# Designing a minibinder for a Microbacterium nuclear transport factor 2 family protein

Target, a nuclear transport factor 2 family protein from Microbacterium, or possibly one domain of it: MSTVASLTEAETYSVIAGHRFSEFARALDTKDWQGYQNLYSADGQLRLPWGDPVPHDRLASETEINLGRFACTHHMITNALAVPDGARMTVSANLHAAHIYPEEARKAAWIAVGRYDAELVLDGDTWFFHRVALTPLWQQGDVPEH

Starting binder: SEKKEEVLDRMVEFVRTNKDIRKFLKKKGLDPDKLEKYRKVFRKMYKGNLEYYADKLSPQSVLVTLKIAVAWGVIEKQ

Predicted complex (target, then binder):
């Protein structure tokens, strides 16, 4: 890295944010609900468009309810772009998530397409998700029942 | 709030004017001209999030919201 042109500040933070979102996607796709919750700052929140924001202490349980029904999920979270501001950064990223039902359900996979807008905060050496909001853009397949 | 009502107005306008939204509702046996019904649905679906999403609305996001509302049983049949 030091032998090539240095990354700009924006590029550096975008790589950091991209890595954190890769961990976010991996936690979801391995059904590691507590690991997912631990990616957030202590007062972190998830905002989905439908319902109230989910506070930190309910992130694992609410996410298990929302995603645990699927036989598997595949979250592609890409194109992270970050704007740093001291011990904070704002990040946007694309979401393309496939949700595969158990075979016996006989349902078409649900594809959700959207955008994440996030604020990350630095605590010690680690950037944590402080605010994460999903904006849905498109969907296909069989929408999960409540 | 005034801003929340403005957001709801824009969402309802998409129901009034957008061909894809209206086609979806008709396909589900719902009357797309019952605009106050859909206003209530949007208020219930978004709850405290209306102002956050004010600058992120599109006909596609409204259509997704209605598809989810049907799947979740939030939309009342007439």
């Amino acid at each position: 890295m030091s032998t090539v042109a240095s990354l700009t500040e924006a590029e550096t933070y975008s790589v950091i944010a991209g890595h954190r979102f890769s961990e976010f996607a991996r936690a979801l796709d391995t059904k590691d609900w507590q690991g997912y919750q631990n990616l957030y700052s202590a007062d972190g929140q998830l905002r989905l468009p439908w319902g109230d924001p989910v506070p930190h202490d309910r992130l694992a349980s609410e996410t298990e309810i929302n995603l645990g029904r699927f036989a598997c999920t595949h979250h592609m979270i890409t194109n992270a772009l970050a704007v740093p501001d001291g011990a904070r950064m704002t990040v946007s990223a694309n979401l393309h998530a496939a949700h595969i039902y158990p075979e016996e359900a006989r349902k078409a996979a649900w594809i959700a397409v959207g955008r994440y807008d996030a604020e990350l905060v630095l605590d010690g050496d680690t950037w944590f998700f402080h605010r994460v909001a999903l904006t849905p853009l498109w969907q296909q397949g069989d929408v999960p029942e409540h | 709030s005034e801003k929340k009502e403005e957001v709801l107005d824009r969402m309802v306008e998409f129901v009034r004017t957008n061909k894809d939204i209206r086609k979806f509702l008709k396909k589900k046996g719902l009357d797309p001209d019952k605009l106050e019904k859909y206003r209530k649905v949007f208020r219930k679906m978004y709850k405290g999030n209306l102002e956050y999403y004010a600058d992120k609305l599109s006909p596609q996001s409204v259509l997704v919201t209605l598809k989810i509302a049907v799947a979740w049983g939030v939309i009342e049949k007439q």

All structures and binding outcomes described here were predicted by a model rather than measured.

## Helix 5 and the target's tail

The first design swapped the binder's Trp72 for tyrosine (Trp72Tyr) and was expected to reduce affinity sharply. In helix 5 of the starting binder, the tryptophan lay against target Trp50 and His146 and hydrogen-bonded to the backbone of target Pro144. The model could not place the variant reliably, so the tyrosine's contacts were unknown.

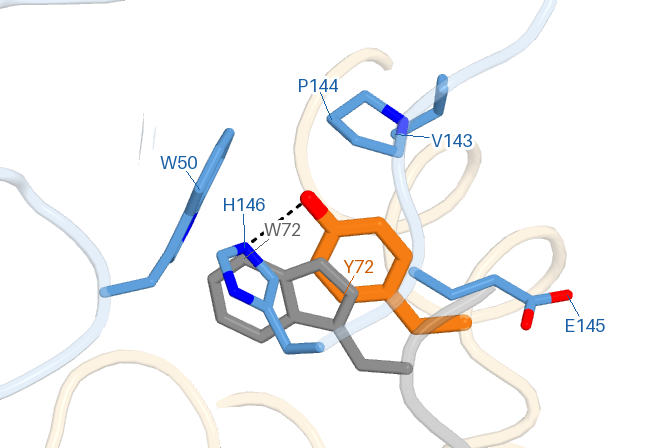
Trp72Tyr near target Trp50, Pro144 and His146, with the old side chain gray, the new one orange and target residues blue. Dashes in these pictures mark polar contacts in a single prediction; some don't hold up in repeat predictions, and the text doesn't count them.

With Trp72Phe, the modelled interaction became far weaker. Phenylalanine is smaller than tryptophan and has no side-chain hydrogen-bond donor, but without a dependable complex the cause stayed open. Aromatic character alone seemed insufficient, and the starting binder remained the current lead.

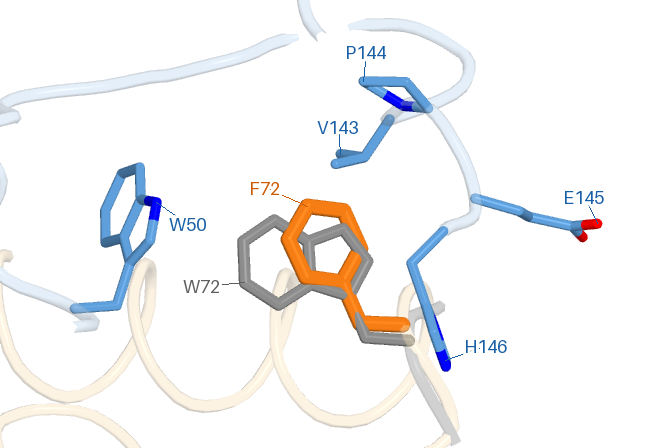
Trp72Phe near target Trp50, Pro144 and His146.

Lys56Tyr, Gln60Ser and Thr65Phe together made binding much less likely, by the model. The binder's Lys56 and Gln60 had only grazed the target, whereas Thr65 hydrogen-bonded to target Trp50. Phenylalanine cannot make that bond, a possible cause, though no clear binding mode emerged and no swap was tested alone.

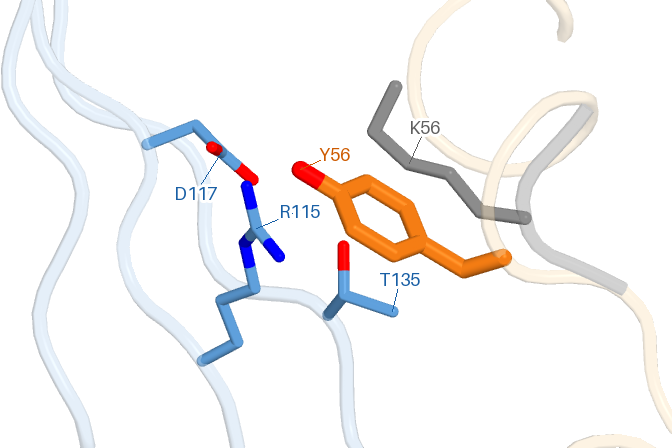
Lys56Tyr, overlaid on the earlier pose, near target Asp117 and Thr135.

A design pairing Tyr46Gln with Ala71Lys underperformed badly in silico. The binder's Tyr46, in helix 3, had rested on target Pro49 and Trp50, and its Ala71 on target Val143. Both swaps put polar groups at nonpolar contacts, and either could explain why the binder's placement became uncertain.

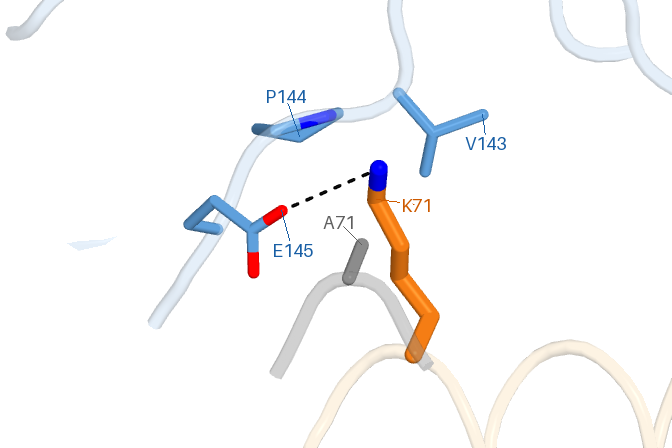
Ala71Lys near target Val143, Pro144 and Glu145.

## The middle of helix 5

Val64Ser was expected to hurt binding. The binder's valine had nestled among target Trp50, Pro136, Trp138 and Gln139. Serine kept Pro136 and showed a backbone hydrogen bond with Gln139 but lost the tryptophans, while binder Ile68 left target Val143. This largely hydrophobic patch probably needed more nonpolar surface than serine offered.

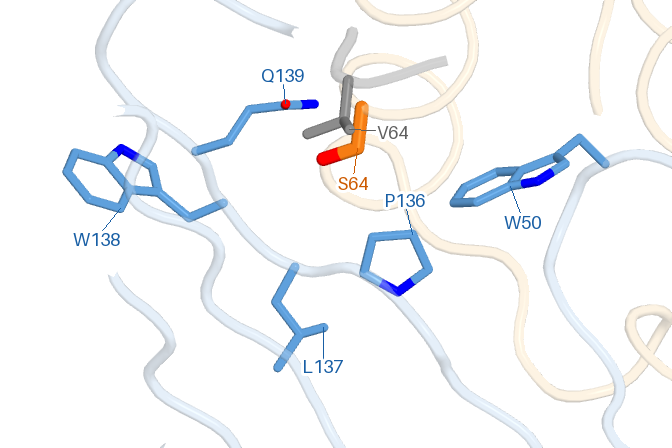
Val64Ser among target Trp50, Pro136, Trp138 and Gln139.

The combination of Glu2Lys, Val7Ala and Ile68His was expected to enhance affinity and became the current lead. Binder positions 2 and 7, in helix 1, had no lasting target contact before or after. Histidine kept the isoleucine's contacts with target Trp50 and Val143, adding a polar ring that can suit an aromatic neighbour. Binder Tyr53 gained a hydrogen bond to the backbone of target Arg47 but left Thr135. No single swap could be credited.

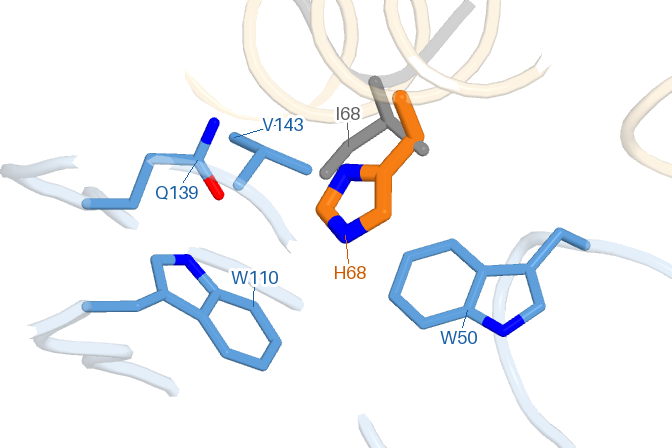
Ile68His among target Trp50, Trp110, Gln139 and Val143.

Gly48Phe with His68Asn weakened the modelled interaction greatly. The backbone of binder Gly48, in a loop, had hydrogen-bonded to target Asp52. Phenylalanine may have resisted a conformation open to glycine, or asparagine may have covered target Trp50 and Val143 poorly. The predicted complex was too uncertain to tell.

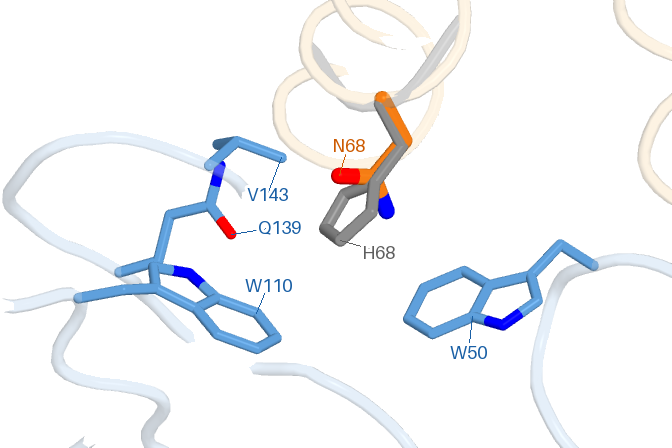
His68Asn, overlaid on the earlier pose, near target Trp50 and Val143.

## Helix 4 and the loop before it

Asn49Pro made the binder far less likely to bind, by the model. At the start of helix 4, its asparagine had hydrogen-bonded to target Arg47 and to the backbone of target Leu48 and Gly51. Proline has neither a side-chain amide nor a backbone NH, so it probably broke this network, although no trustworthy structure was available to confirm that.

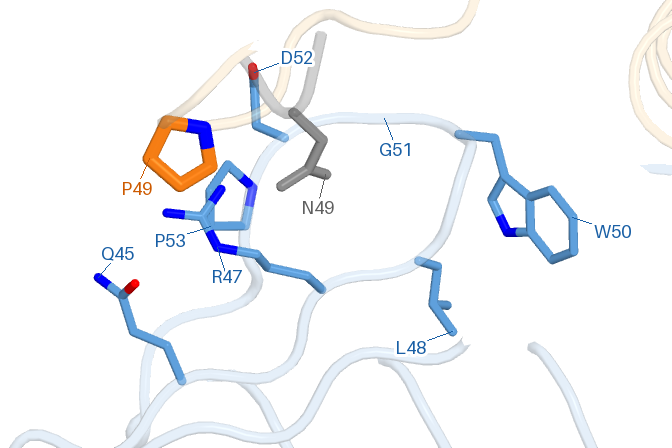
Asn49Pro, overlaid on the earlier pose, near target Arg47, Leu48 and Gly51.

Tyr46His and Tyr52Leu together were expected to hurt binding severely. The binder's Tyr46 had touched target Pro49, and its Tyr52 lay against target Arg47 and Ala133. Broad rings suit the faces of proline and arginine, so shrinking either side chain may have been costly. The model found no convincing arrangement for the variant.

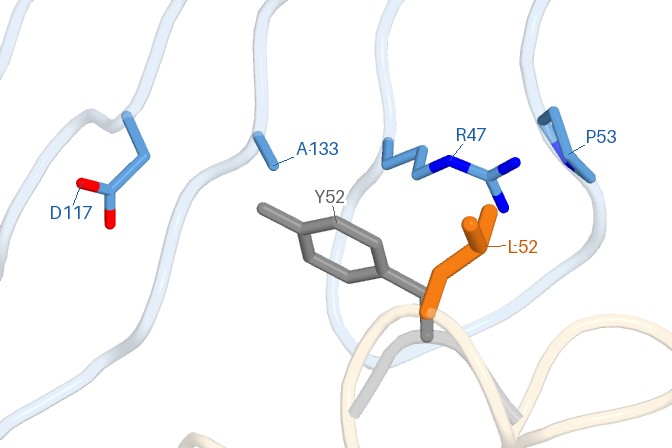
Tyr52Leu, overlaid on the earlier pose, near target Arg47 and Ala133.

The Lys47Leu design underperformed the current lead in silico. The binder's loop lysine had touched target Gly51 and Asp52, while leucine reached only Gly51. A purely hydrophobic side chain was probably a poor neighbour for the acidic aspartate.

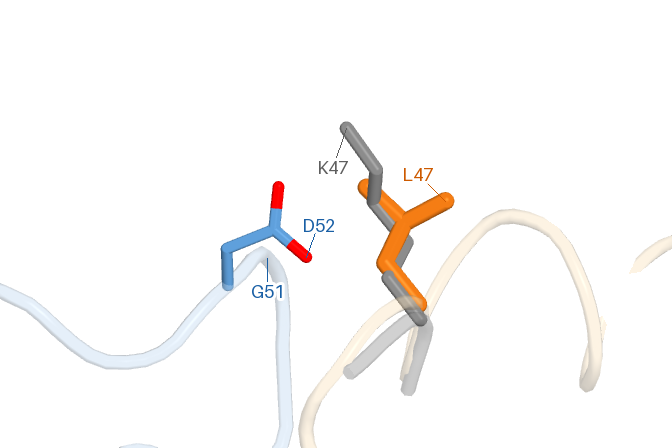
Lys47Leu beside target Gly51 and Asp52.

## Helices 3 and 5 around target Trp50

Ser61Ala, Trp72Arg and Gln78Lys left predicted affinity about the same, and the current lead stood. Binder Ala61 touched target Pro136 but gave up the serine's hydrogen bond to its backbone. Arg72 kept target Trp50 and His146 while losing Pro144 and Glu145, and position 78 stayed free of stable contacts. Binder His68 gained a hydrogen bond to target Gln139, perhaps offsetting the losses. In this setting, Trp72 was replaceable.

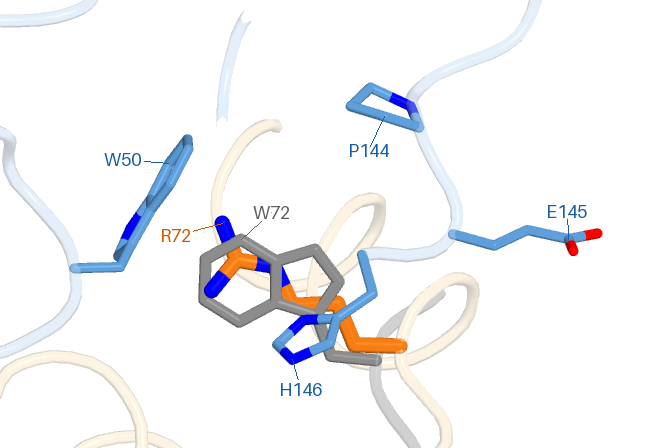
Trp72Arg near target Trp50, Pro144, Glu145 and His146.

With Met45Tyr, Tyr46Phe and Ser61Gln, the modelled interaction was much weaker. Binder Tyr45 kept the backbone hydrogen bond with target Gly51 and added contacts with Pro49 and Trp50. Phe46 still met target Pro49, and Gln61 still bonded to the target's Pro136 backbone while reaching Leu137. Binder Lys67 slipped off target Gln139, but the contacts hardly explained so large a drop.

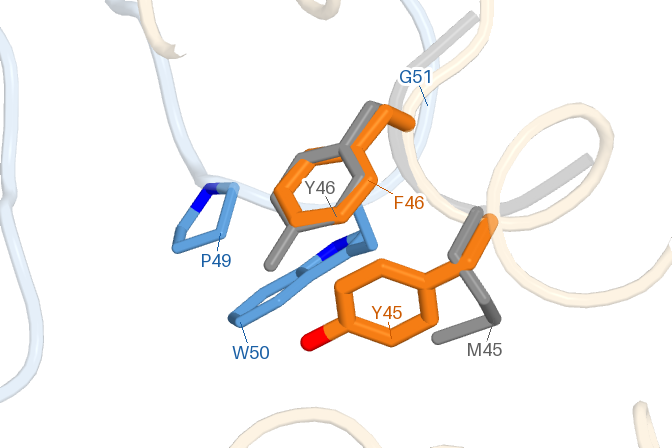
Met45Tyr and Tyr46Phe beside target Pro49, Trp50 and Gly51.

Ser61Thr with Trp72Arg outperformed the current lead in silico and replaced it. Threonine preserved the hydrogen bond to the backbone of target Pro136, while arginine retained only target Trp50. Binder Met45 and Tyr46 also settled against that tryptophan, though Ala71 left target Val143. Since Trp72Arg had appeared in the preceding neutral combination, threonine's hydroxyl and extra methyl may have made the difference, but that design also differed at position 78.

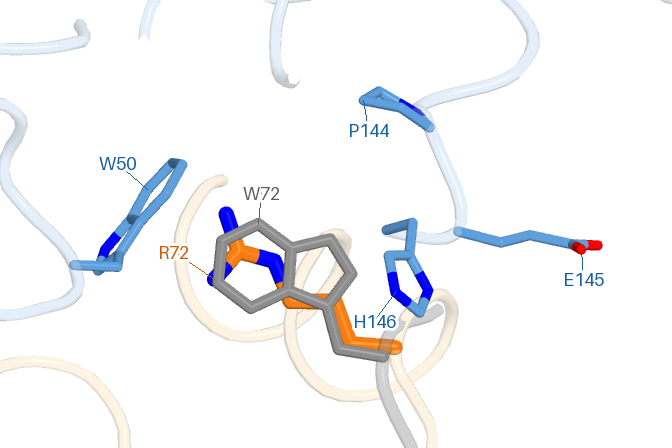
Trp72Arg near target Trp50, Pro144, Glu145 and His146.

Lys67Gln was expected to enhance affinity and was carried into the current lead. The binder's lysine had only skimmed target Gln139 and Val143, whereas glutamine hydrogen-bonded to Gln139. Amides can both donate and accept, which probably suited this pairing. Binder Thr61 gained packing against target Pro136 and Ala71 returned to target Val143, while Arg72 drew away from target Trp50.

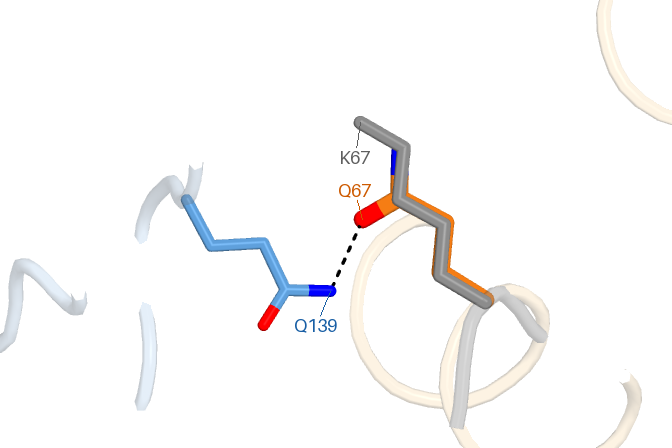
Lys67Gln beside target Gln139.

Tyr46Val was expected to reduce affinity greatly. Valine still touched target Trp50 and reached Gly51, but it lost the tyrosine's contact with Pro49. The backbone hydrogen bond between binder Met45 and target Gly51 also disappeared. The short, branched side chain seemingly could not hold this target loop as tyrosine had.

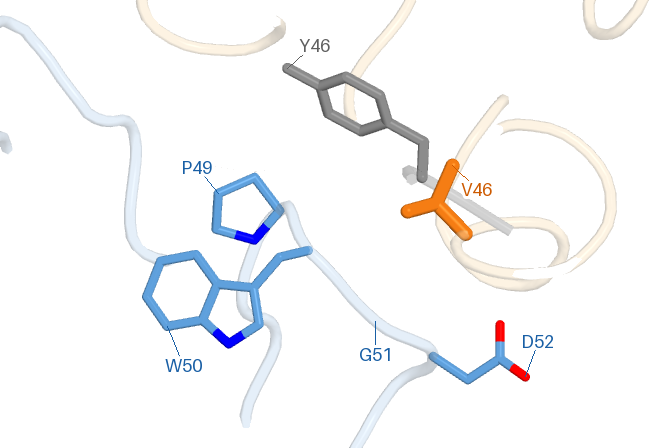
Tyr46Val beside target Pro49, Trp50 and Gly51.

## The target's strands and neighbouring loops

A design carrying Met45Thr, Tyr52Gln and His68Phe fell far behind in silico. Binder Thr45 kept the methionine's contacts, but Gln52 lost target Ala133. Phe68 matched the histidine's packing against target Trp50, Trp110, Val143 and Pro144, yet could not hydrogen-bond to Gln139. Binder Asn49 also lost its hydrogen bond to target Arg47. A new salt bridge from binder Lys56 to target Asp117 apparently did not compensate.

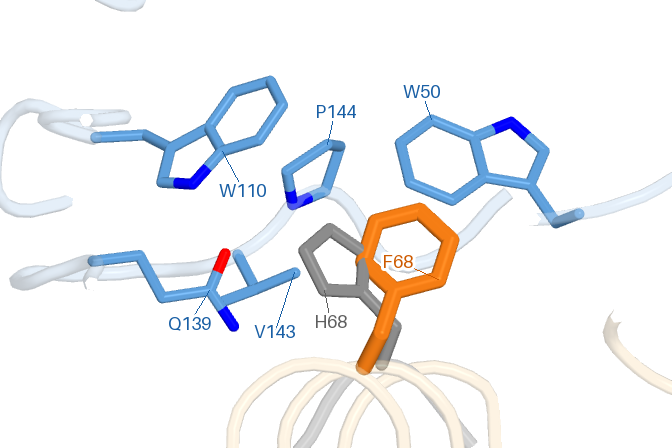
His68Phe among target Trp50, Trp110, Gln139, Val143 and Pro144.

Thr65Asn, Gln67Arg and Arg72Glu together made binding much less likely, by the model. Binder Asn65 bonded to the backbone of target Pro49 instead of to Trp50, and Arg67 touched target Gln139 without a hydrogen bond. Glu72 met target His146, which the arginine had merely brushed. The lost hydrogen bonds were plausible causes, though the swaps could not be separated.

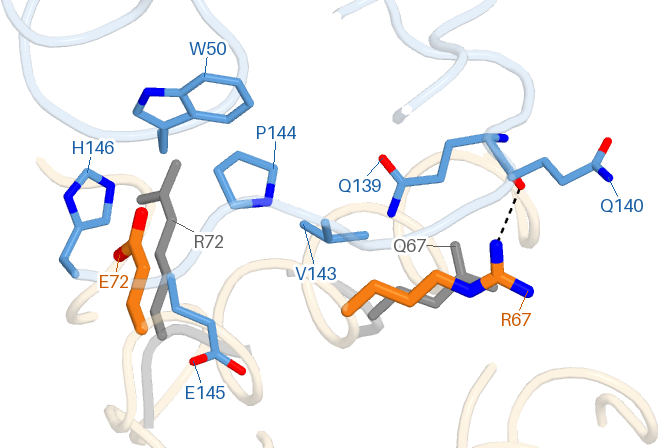
Arg72Glu and Gln67Arg near target Trp50, Gln139 and His146.

Tyr53Gly with His68Trp was expected to hurt binding heavily. The binder's Tyr53 had hydrogen-bonded to the backbone of target Arg47 and Leu134 and lain against Pro49, Leu134 and Thr135. Glycine kept none of this. Trp68 still bonded to target Gln139 but exchanged Val143 and Pro144 for Pro49 and Pro136, and the binder shifted on the target. Either the missing tyrosine or the bulkier ring could have driven the move.

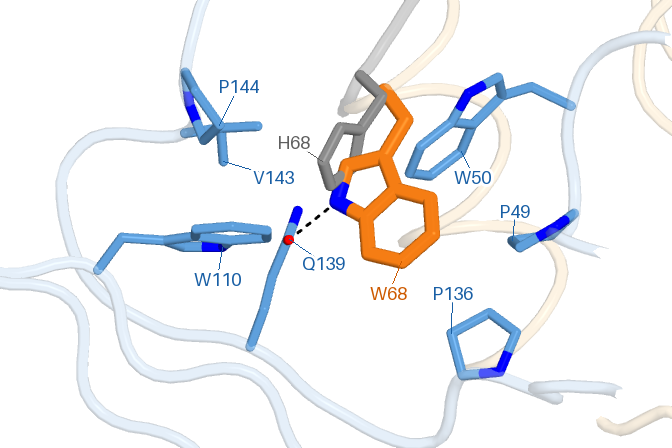
His68Trp among target Pro49, Trp50, Trp110, Pro136 and Gln139.

Lys47Asn left the modelled interaction essentially unchanged and was not kept. Asparagine preserved the lysine's contact with target Gly51 and added a hydrogen bond to Asp52. Taken with the leucine result, this suggested that polarity mattered more than positive charge at this binder position.

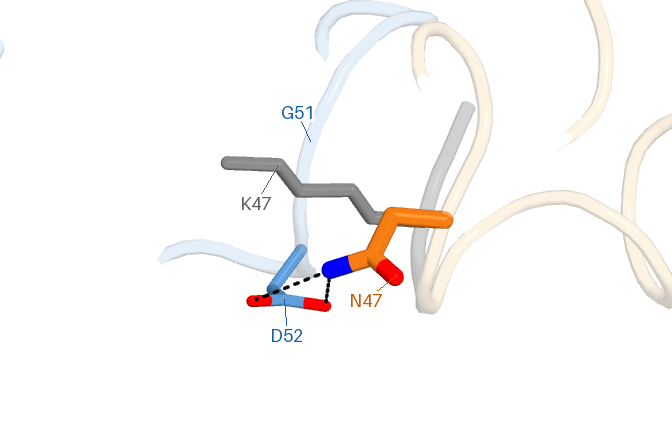
Lys47Asn beside target Gly51 and Asp52.

## The interface as a whole

The best design overall carried Glu2Lys, Val7Ala, Ser61Thr, Lys67Gln, Ile68His and Trp72Arg. It far outperformed the starting binder in silico, and its interface was modelled with confidence.

Final binder: SKKKEEALDRMVEFVRTNKDIRKFLKKKGLDPDKLEKYRKVFRKMYKGNLEYYADKLSPQTVLVTLQHAVARGVIEKQ

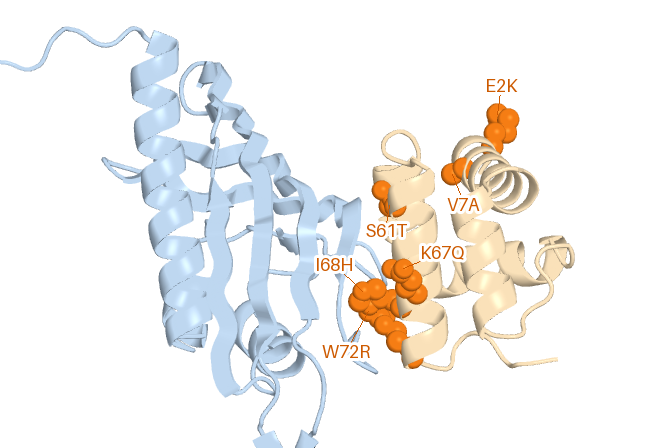
The final complex, with the target pale blue, the binder pale orange and side chains that differ from the start as orange spheres.

The predictions favored a binder that surrounded target Trp50 and gripped the loop carrying it. On the binder, that meant a large ring at position 46, nonpolar bulk at 64, and hydrogen bonds from the Asn49 amide and the backbones of Met45 and Gly48. A polar side chain suited position 47.

Along the target's strands, the favored design kept binder Tyr52 and Tyr53. Its helix 5 offered threonine hydroxyls at 61 and 65, for the target's Pro136 backbone and Trp50, while Gln67 and His68 bonded to target Gln139 and Ala71 met target Val143. Of these, only Gln67 was tested alone.

The clearest swaps to avoid, by the predictions, were valine at binder position 46, leucine at 47, proline at 49 and serine at 64. Position 72 depended on context: smaller aromatics fared very poorly in the starting binder, yet arginine was accepted later with little final contact. Added contacts did not by themselves raise predicted affinity, so the model favored preserving the packing and hydrogen bonds around target Trp50 while refining those near Pro136 and Gln139.